# Transcription factor E: a nanobody interface, mutation by mutation

The target is the HTH TFE/IIEalpha-type domain of Transcription factor E from Pyrobaculum aerophilum.

Target sequence: MKDVYLYIVEKSVAWEFDSPEYGRLARKVAEMLYERKEDLTDDRIAILLNISTAETRRILQYLMRLNLVGVKKRTTEDYRIEYTWYVDDEIIK

Starting binder, a nanobody numbered sequentially from its first residue: DVQLQESGGGLVQAGGSLRLSCAASGSISSFLLIGWWRQAPGKEREFVARILINGGISLADSVKGRFTISIDSAENTLALQMNRLKPEDTAVYYCFAFQNGPYWGQGTQVTVSS

The two are predicted to dock like this:
């Protein structure tokens, strides 16, 4: 189940960005989100994987369009909009 | 390479039903991902429902309980059964597949009148 999902993530991103390296990064992003069971911001994901926030955003936005990652929107206490990203059992099945 | 052709769109009153179909030129069971997206006027294209090659199904929250996605292997088609339609479901519906790259159909118009 997870292996097929991660393969799809890797191949779709590698194709979109014409980069096997971006495909492998996307696979790492998706796997980390699934294994941690934690909703994370793009900045936090970038820090944890030691990649740029720009790369992380490109990967996440593309995956969201294919419904390969989930996103939640929340309003912070100072009325800013914050987006957190996740991969759960429903996404990967 | 892969050609996708939607059919079944039309005008329907709110509360009604429509069944969309997407014919594929290649074996539908070989696609890594296949599904339906839609685009309303002035809005970005949005996810509706998809099936992964492992059989996993996901639907947008806005259509859960009303729409059903399925594959007819004998006809080599993807279907979207849309029940209890609302004016908010009005959009062009696109069939999408990913195999060795992305493939989009040309779309079929669904219009739900109040």
């Amino acid at each position: 189940m997870k292996d097929v999902y991660l393969y799809i993530v890797e191949k779709s991103v590698a194709w979109e960005f014409d980069s096997p390296e971006y495909g492998r990064l996307a696979r790492k992003v998706a796997e980390m989100l699934y294994e941690r069971k934690e909703d994370l911001t793009d900045d936090r994901i970038a820090i944890l994987l030691n990649i740029s926030t720009a790369e992380t955003r490109r990967i996440l936005q593309y995956l969201m369009r294919l419904n390969l990652v989930g996103v939640k929107k929340r309003t912070t206490e100072d009325y800013r909009i914050e987006y957190t990203w996740y991969v759960d059992d429903e996404i990967i099945k | 390479d892969v050609q996708l052709q939607e059919s079944g769109g039309g005008l329907v009153q709110a509360g009604g039903s429509l069944r969309l179909s997407c014919a594929a030129s290649g074996s539908i069971s070989s696609f890594l991902l296949i599904g339906w997206w839609r685009q309303a006027p002035g809005k970005e294209r949005e996810f509706v429902a998809r099936i992964l090659i492992n059989g996993g199904i996901s639907l947008a929250d806005s259509v859960k309980g009303r729409f059903t996605i399925s594959i007819d292997s004998a006809e080599n088609t993807l279907a979207l059964q849309m029940n209890r339609l609302k004016p908010e479901d009005t959009a062009v519906y696109y069939c999408f597949a990913f195999q060795n790259g992305p493939y989009w159909g040309q779309g079929t118009q669904v219009t739900v009148s109040s």

All structures and all changes in binding described here are computed, the latter from how a structure prediction model rates the interface; nothing is measured in the lab.

## Mutant N54W

Problem: Does N54W, a mutation in the binder's CDR2, reduce its affinity for the target?

Solution: Yes, predicted affinity seems to decrease, so the best design so far remains the starting one. Asn54 rests against the target's Val4. Trp54 reaches much further, touching Met1, Val4, Tyr5, Ile92 and Lys93 and hydrogen-bonding to the backbone of Ile92. Meanwhile, the binder's Leu52 loses its contact with the target's Ile8. The large Trp side chain may be crowding its neighbour, and the extra contacts do not make up for it.

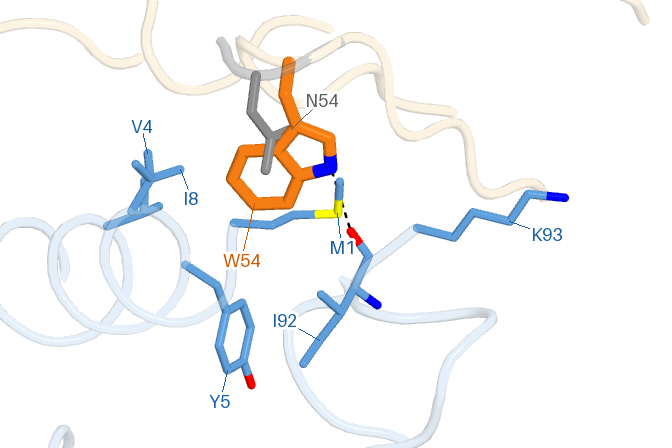
Close-up of N54W, with the old side chain in gray, the new one in orange, and the target's Met1, Val4, Tyr5, Ile8, Ile92 and Lys93 in blue. The close-ups each come from a single predicted structure, whose polar contacts are dashed; a bond that most other predictions lack is treated as absent in the text.

## Mutant N54D/Q99V/P102A

Problem: Predict the outcome of N54D/Q99V/P102A, one mutation in CDR2 and two in CDR3, on complex formation with the target.

Solution: Complex formation is predicted to be favoured, and all three mutations carry forward into the best design so far. The contacts hardly move. Asp54 keeps Asn54's place against the target's Val4, Ala102 still touches Trp15 as Pro102 did, and neither Gln99 nor Val99 has a steady target contact. The contact list therefore does not explain the gain, and the three mutations can only share the credit.

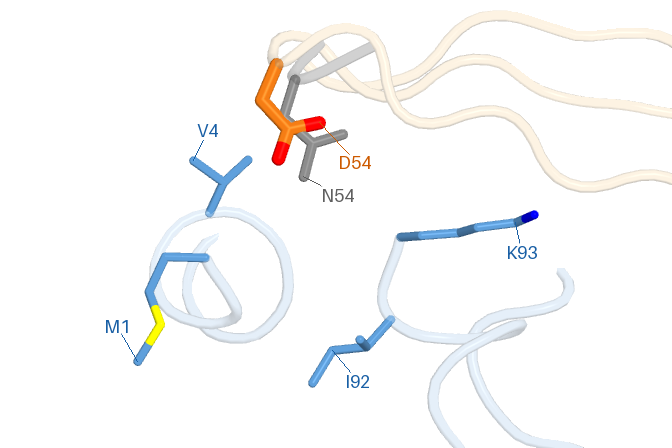
Close-up of N54D, with the target's Met1, Val4, Ile92 and Lys93.

## Mutant L52G/D54R/S58R

Problem: Real talk, is L52G/D54R/S58R, all in CDR2, bad news for binding?

Solution: Yes, predicted binding suffers badly, and the best design so far stays as it is. In that design, Leu52 lies against the target's Ile8, Asp54 against Val4, and Ser58 hydrogen-bonds to Asn67. The mutant has no reliable predicted pose, so its new contacts cannot be read. A likely factor is that glycine has no side chain to offer Ile8, while two large, positively charged arginines replace smaller residues. The trial does not show which change hurts most.

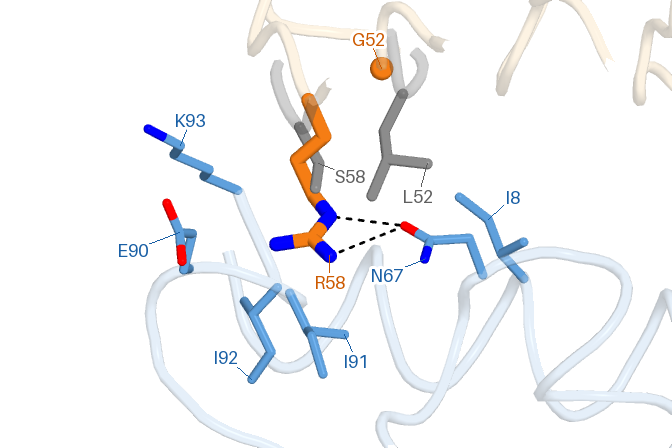
Close-up of S58R and L52G, with the target's Ile8, Asn67, Glu90, Ile91, Ile92 and Lys93.

## Mutant G56N/F96W/F98D

Problem: Does G56N/F96W/F98D, one mutation in CDR2 and two in CDR3, reduce the binder's affinity for the target?

Solution: Yes, predicted affinity seems to decrease, and by a wide margin; none of the three is kept. Before the change, Gly56 only grazes the target's Lys93, Phe96 sits against Leu66, and Phe98 lies among Lys11, Ser12 and Trp15. The model settles on no dependable arrangement for the mutant. The likeliest weak point is F98D, which swaps a large aromatic ring for a small charged group beside Trp15, but the trial does not isolate it.

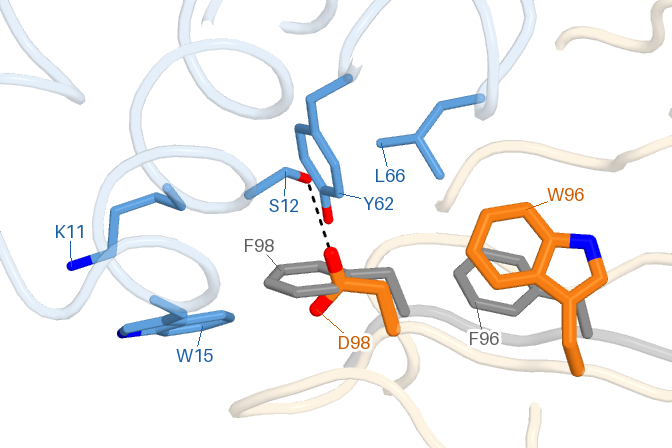
Close-up of F98D and F96W, with the target's Lys11, Ser12, Trp15, Tyr62 and Leu66.

## Mutant L32I/S58P/F98L

Problem: Predict the outcome of L32I/S58P/F98L, with one mutation in each CDR, on complex formation with the target.

Solution: Complex formation is predicted to be strongly disfavoured, and the best design so far is unchanged. Leu32 normally touches the target's Tyr7 and Ile8, Ser58 hydrogen-bonds to Asn67, and Phe98 covers Lys11, Ser12 and Trp15. No trustworthy pose comes out for the mutant. Proline lacks serine's hydroxyl, and leucine lacks phenylalanine's aromatic ring, so both swaps plausibly cost something. How the loss divides among the three stays open.

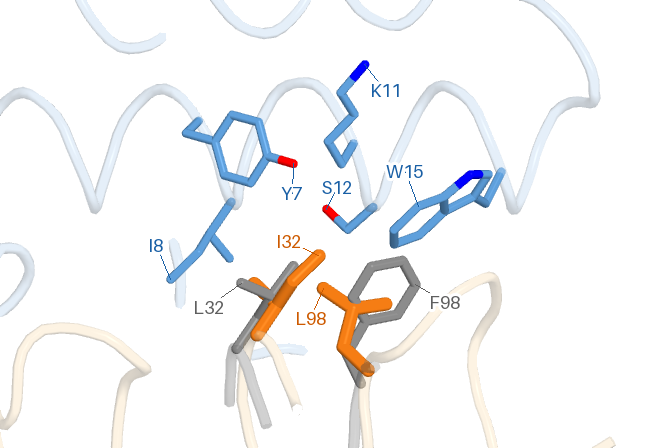
Close-up of F98L and L32I, with the target's Tyr7, Ile8, Lys11, Ser12 and Trp15.

## Mutant L32I/L33F/L52G

Problem: Real talk, is L32I/L33F/L52G, two mutations in CDR1 and one in CDR2, bad news for binding?

Solution: Yes, predicted binding drops steeply, and nothing carries forward. Leu32 and Leu52 both rest against the target's Ile8, with Leu32 also touching Tyr7, while Leu33 makes only light contact with Ile8, Leu66 and Leu68. The mutant's pose is too uncertain to interpret. Losing the whole side chain at position 52 probably weakens the greasy contact with Ile8, though the two CDR1 mutations may contribute too.

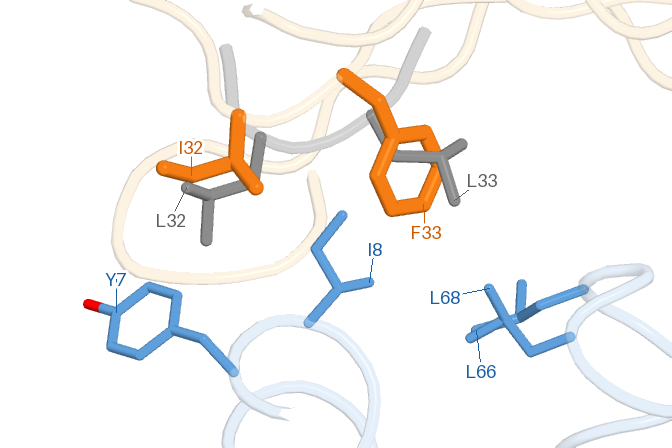
Close-up of L32I and L33F, with the target's Tyr7, Ile8, Leu66 and Leu68.

## Mutant S29D

Problem: Does S29D, in CDR1, reduce the binder's affinity for the target?

Solution: No, predicted affinity seems steady, and the best design so far keeps Ser29. Neither Ser29 nor Asp29 has a steady contact with the target. Adding a negative charge here appears to matter little, presumably because the position lies away from the interface.

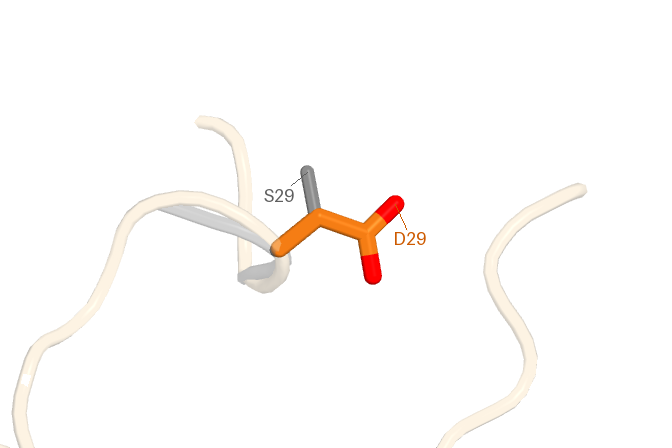
Close-up of S29D, where no target residue is close enough to be drawn.

## Mutant L32M/D54T/A102K

Problem: Predict the outcome of L32M/D54T/A102K, again with one mutation in each CDR, on complex formation with the target.

Solution: Complex formation is predicted to be strongly disfavoured, so all three are dropped. Yet the new side chains look busy. Met32 keeps Leu32's contacts with the target's Tyr7 and Ile8. Thr54 touches Met1 as well as Val4 and hydrogen-bonds to the backbone of Lys93. Lys102 stays against Trp15 and adds a salt bridge with Glu16. The losses are elsewhere: Leu52 lets go of Ile8, and Phe98 lets go of Trp15. Those lost nonpolar contacts may outweigh the polar gains, but no single mutation can be blamed.

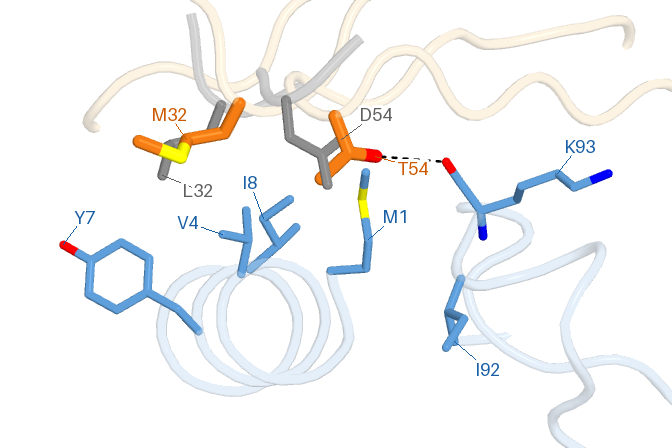
Close-up of D54T and L32M, with the target's Met1, Val4, Tyr7, Ile8, Ile92 and Lys93.

## Mutant N100D

Problem: Real talk, is N100D, in CDR3, bad news for binding?

Solution: No, it's neutral news: predicted binding holds about level, and Asn100 stays in the best design so far. Both Asn100 and Asp100 merely graze the target's Trp15. The two side chains are similar in size, and the added negative charge finds no partner among the contacts, which fits the flat result.

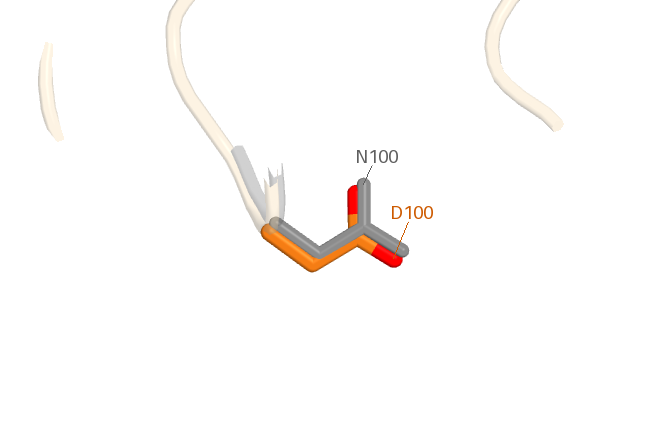
Close-up of N100D, where no target residue is close enough to be drawn.

## Mutant I53V/G56H

Problem: Does I53V/G56H, a pair in CDR2, reduce the binder's affinity for the target?

Solution: Yes, predicted affinity seems to decrease, and the best design so far keeps Ile53 and Gly56. Val53 makes the same faint contact with the target's Val4 as Ile53. His56 gains far more than Gly56's light touch on Lys93: it lies against Ile92 and Lys93 and hydrogen-bonds to the backbone of Lys93. The contacts do not explain why the mutant does worse, a reminder that more contact is not always better.

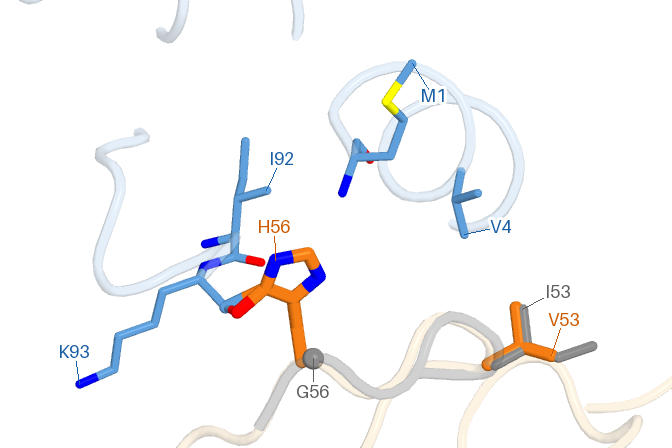
Close-up of G56H and I53V, with the target's Met1, Val4, Ile92 and Lys93.

## Mutant L52F/F96Y

Problem: Predict the outcome of L52F/F96Y, one mutation in CDR2 and one in CDR3, on complex formation with the target.

Solution: Complex formation is predicted to be favoured, and both mutations carry forward into the best design so far. Leu52 touches only the target's Ile8, whereas Phe52 spreads over Tyr5, Ile8, Leu68, Ile92 and Lys93. Tyr96 keeps Phe96's contact with Leu66. Two hydrogen bonds to Asn67 disappear, one from Arg50 to its backbone and one from Ser58. The broader nonpolar contact of Phe52 probably outweighs them, although F96Y could also be helping.

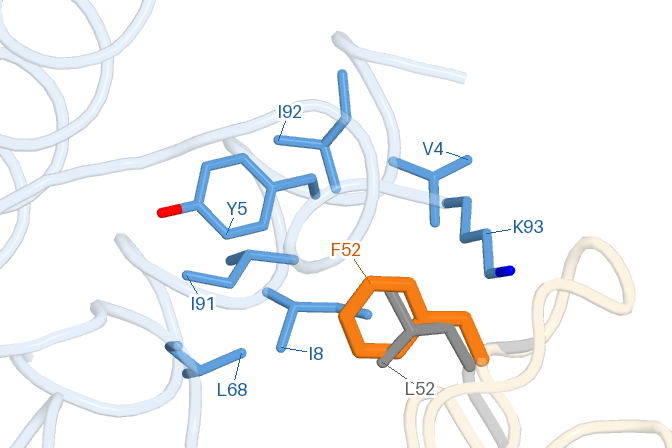
Close-up of L52F, with the target's Val4, Tyr5, Ile8, Leu68, Ile91, Ile92 and Lys93.

## Mutant L33M/A102V

Problem: Real talk, is L33M/A102V, one mutation in CDR1 and one in CDR3, bad news for binding?

Solution: Yes, predicted binding suffers, and neither mutation is kept. Met33 settles more firmly against the target's Ile8 than Leu33, which only brushes Ile8 and Leu68. Val102, however, turns from Trp15 to Leu66. Around it, Tyr96 loses Leu66, Phe98 loses Trp15, and Trp37 gives up its hydrogen bond to the backbone of Arg65, despite new contacts with Arg65 and Asn67. The bulkier valine may be disturbing its neighbours, but the pair is not separated.

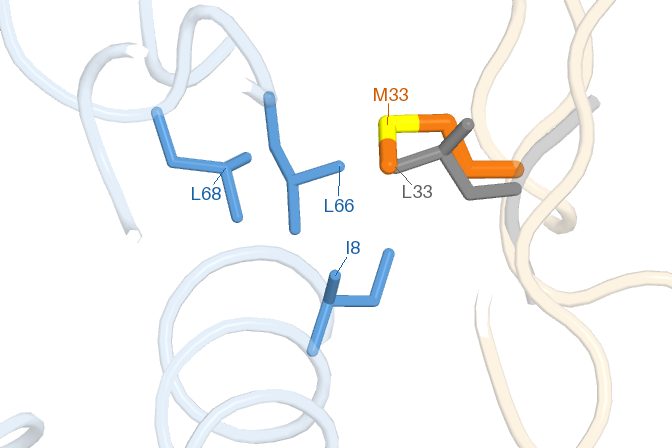
Close-up of L33M, with the target's Ile8, Leu66 and Leu68.

## Mutant S30H

Problem: Does S30H, in CDR1, reduce the binder's affinity for the target?

Solution: No, predicted affinity seems steady, and Ser30 stays. Neither serine nor the larger histidine finds a steady contact with the target. As at neighbouring position 29, the side chain seems to have little say in binding.

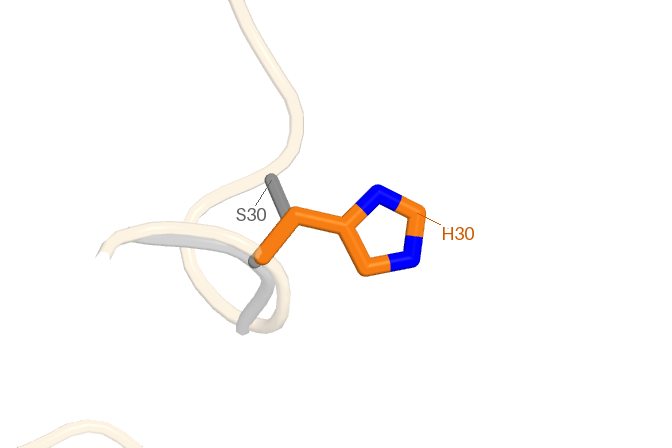
Close-up of S30H, where no target residue is close enough to be drawn.

## Mutant F52Y

Problem: Predict the outcome of F52Y, a single mutation in CDR2, on complex formation with the target.

Solution: Complex formation is predicted to be strongly disfavoured, and the best design so far keeps Phe52. Phe52 lies against the target's Tyr5, Ile8, Leu68, Ile92 and Lys93. With Tyr52, the model no longer offers a pose worth trusting. Tyrosine is still aromatic but carries a polar hydroxyl, which is probably unwelcome in such largely nonpolar surroundings. Because this mutation stands alone, the loss belongs to it.

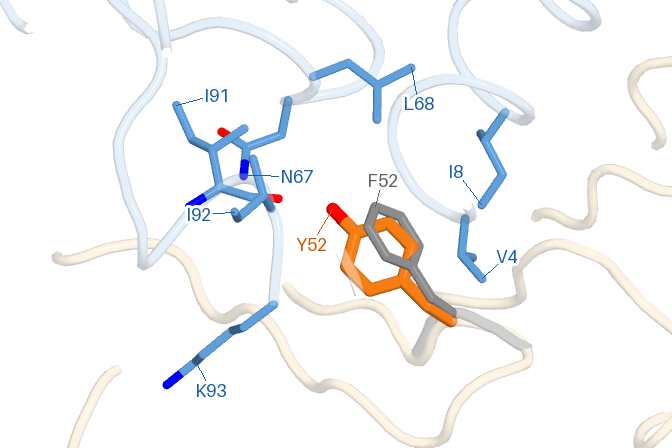
Close-up of F52Y, with the mutant laid onto the earlier design's pose and the target's Val4, Ile8, Asn67, Leu68, Ile91, Ile92 and Lys93 shown.

## Mutant N100D, with Phe52 and Tyr96 in place

Problem: Real talk, is N100D bad news for binding when CDR2 carries Phe52 and CDR3 carries Tyr96?

Solution: No, good news: predicted binding rises, and Asp100 carries forward into the best design so far. The same mutation is neutral when Leu52 and Phe96 are present, so its effect seems to depend on its surroundings. The contacts do not say how, since Asp100 grazes the target's Trp15 just as Asn100 does.

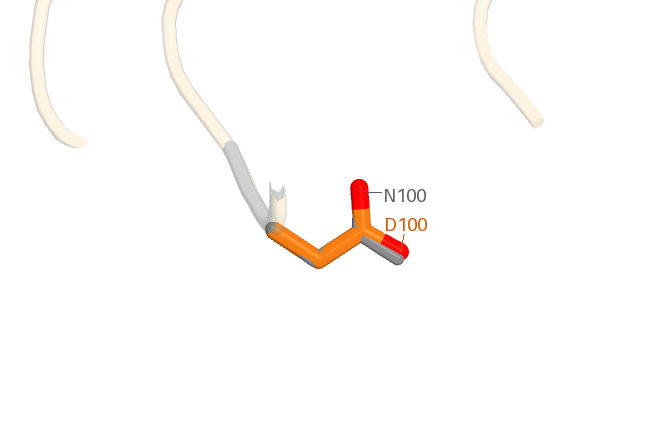
Close-up of N100D in the later design, where no target residue is close enough to be drawn.

## Mutant D54I/F98I/G101V

Problem: Does D54I/F98I/G101V, one mutation in CDR2 and two in CDR3, reduce the binder's affinity for the target?

Solution: Yes, predicted affinity seems to decrease sharply, and all three are rejected. Asp54 touches the target's Val4 and hydrogen-bonds to the backbone of Met1, Phe98 covers Lys11, Ser12 and Trp15, and Gly101 just brushes Trp15. The mutant yields no pose firm enough to read. Isoleucine's side chain cannot form Asp54's hydrogen bond, nor can it supply Phe98's aromatic ring; either loss could matter, and G101V may add to them.

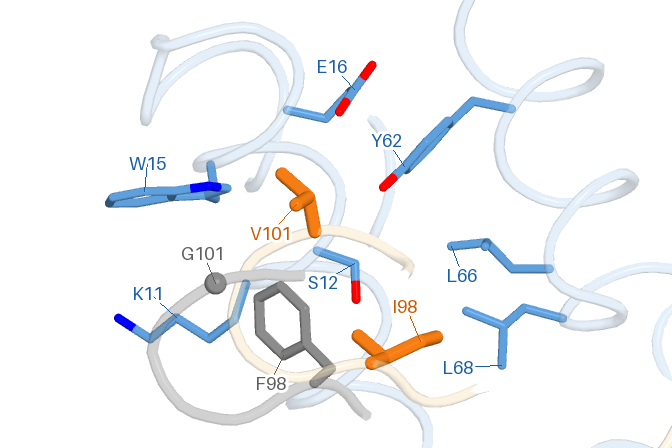
Close-up of F98I and G101V, with the target's Lys11, Ser12, Trp15, Glu16, Tyr62, Leu66 and Leu68.

## The overall best design

The overall best design is the one completed by N100D. It differs from the start by L52F/N54D/F96Y/Q99V/N100D/P102A and is predicted to bind far better.

Final binder sequence: DVQLQESGGGLVQAGGSLRLSCAASGSISSFLLIGWWRQAPGKEREFVARIFIDGGISLADSVKGRFTISIDSAENTLALQMNRLKPEDTAVYYCYAFVDGAYWGQGTQVTVSS

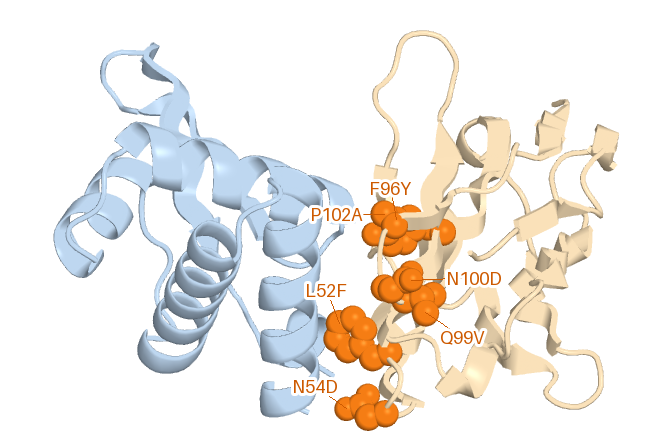
The whole final complex, with the target in pale blue, the binder in pale orange, and the side chains that differ from the start as orange spheres.

## What this target wants from a binder

The predictions favor a nonpolar core with a few well-placed polar contacts around it. Position 52 gives the clearest lesson. Phenylalanine suits the patch formed by the target's Tyr5, Ile8, Leu68, Ile92 and Lys93. Leucine is workable, tyrosine alone brings a large predicted loss, and glycine appears only in mutants that fail badly.

Position 98 is best left as phenylalanine, against Lys11, Ser12 and Trp15. Aspartate, leucine and isoleucine all appear in strongly disfavoured mutants, though always with other mutations. Leu32, facing Tyr7 and Ile8, deserves similar caution: isoleucine and methionine fare poorly there, but never alone.

At position 54, a compact acid is favored, able to touch Val4 and hydrogen-bond to the backbone of Met1. Tryptophan is worse by itself; arginine, threonine and isoleucine appear only in failing combinations. Ser58 is worth keeping for its hydrogen bonding, which shifts from Asn67 to Glu90 in the final design, while arginine and proline there come with large losses.

In CDR3, Tyr96 against Leu66 and a small Ala102 against Trp15 both belong to successful combinations, so their separate value is unproven. Asp100 helps only in the later setting. The framework residues Trp37, Phe47 and Lys64 also hold contacts, including a Lys64 salt bridge with Glu90, but they are never mutated here.

Positions 29 and 30 look tolerant, and so offer little leverage. Above all, avoid judging a mutation by the contacts it adds: N54W and I53V/G56H both gain contacts and are still predicted to bind worse.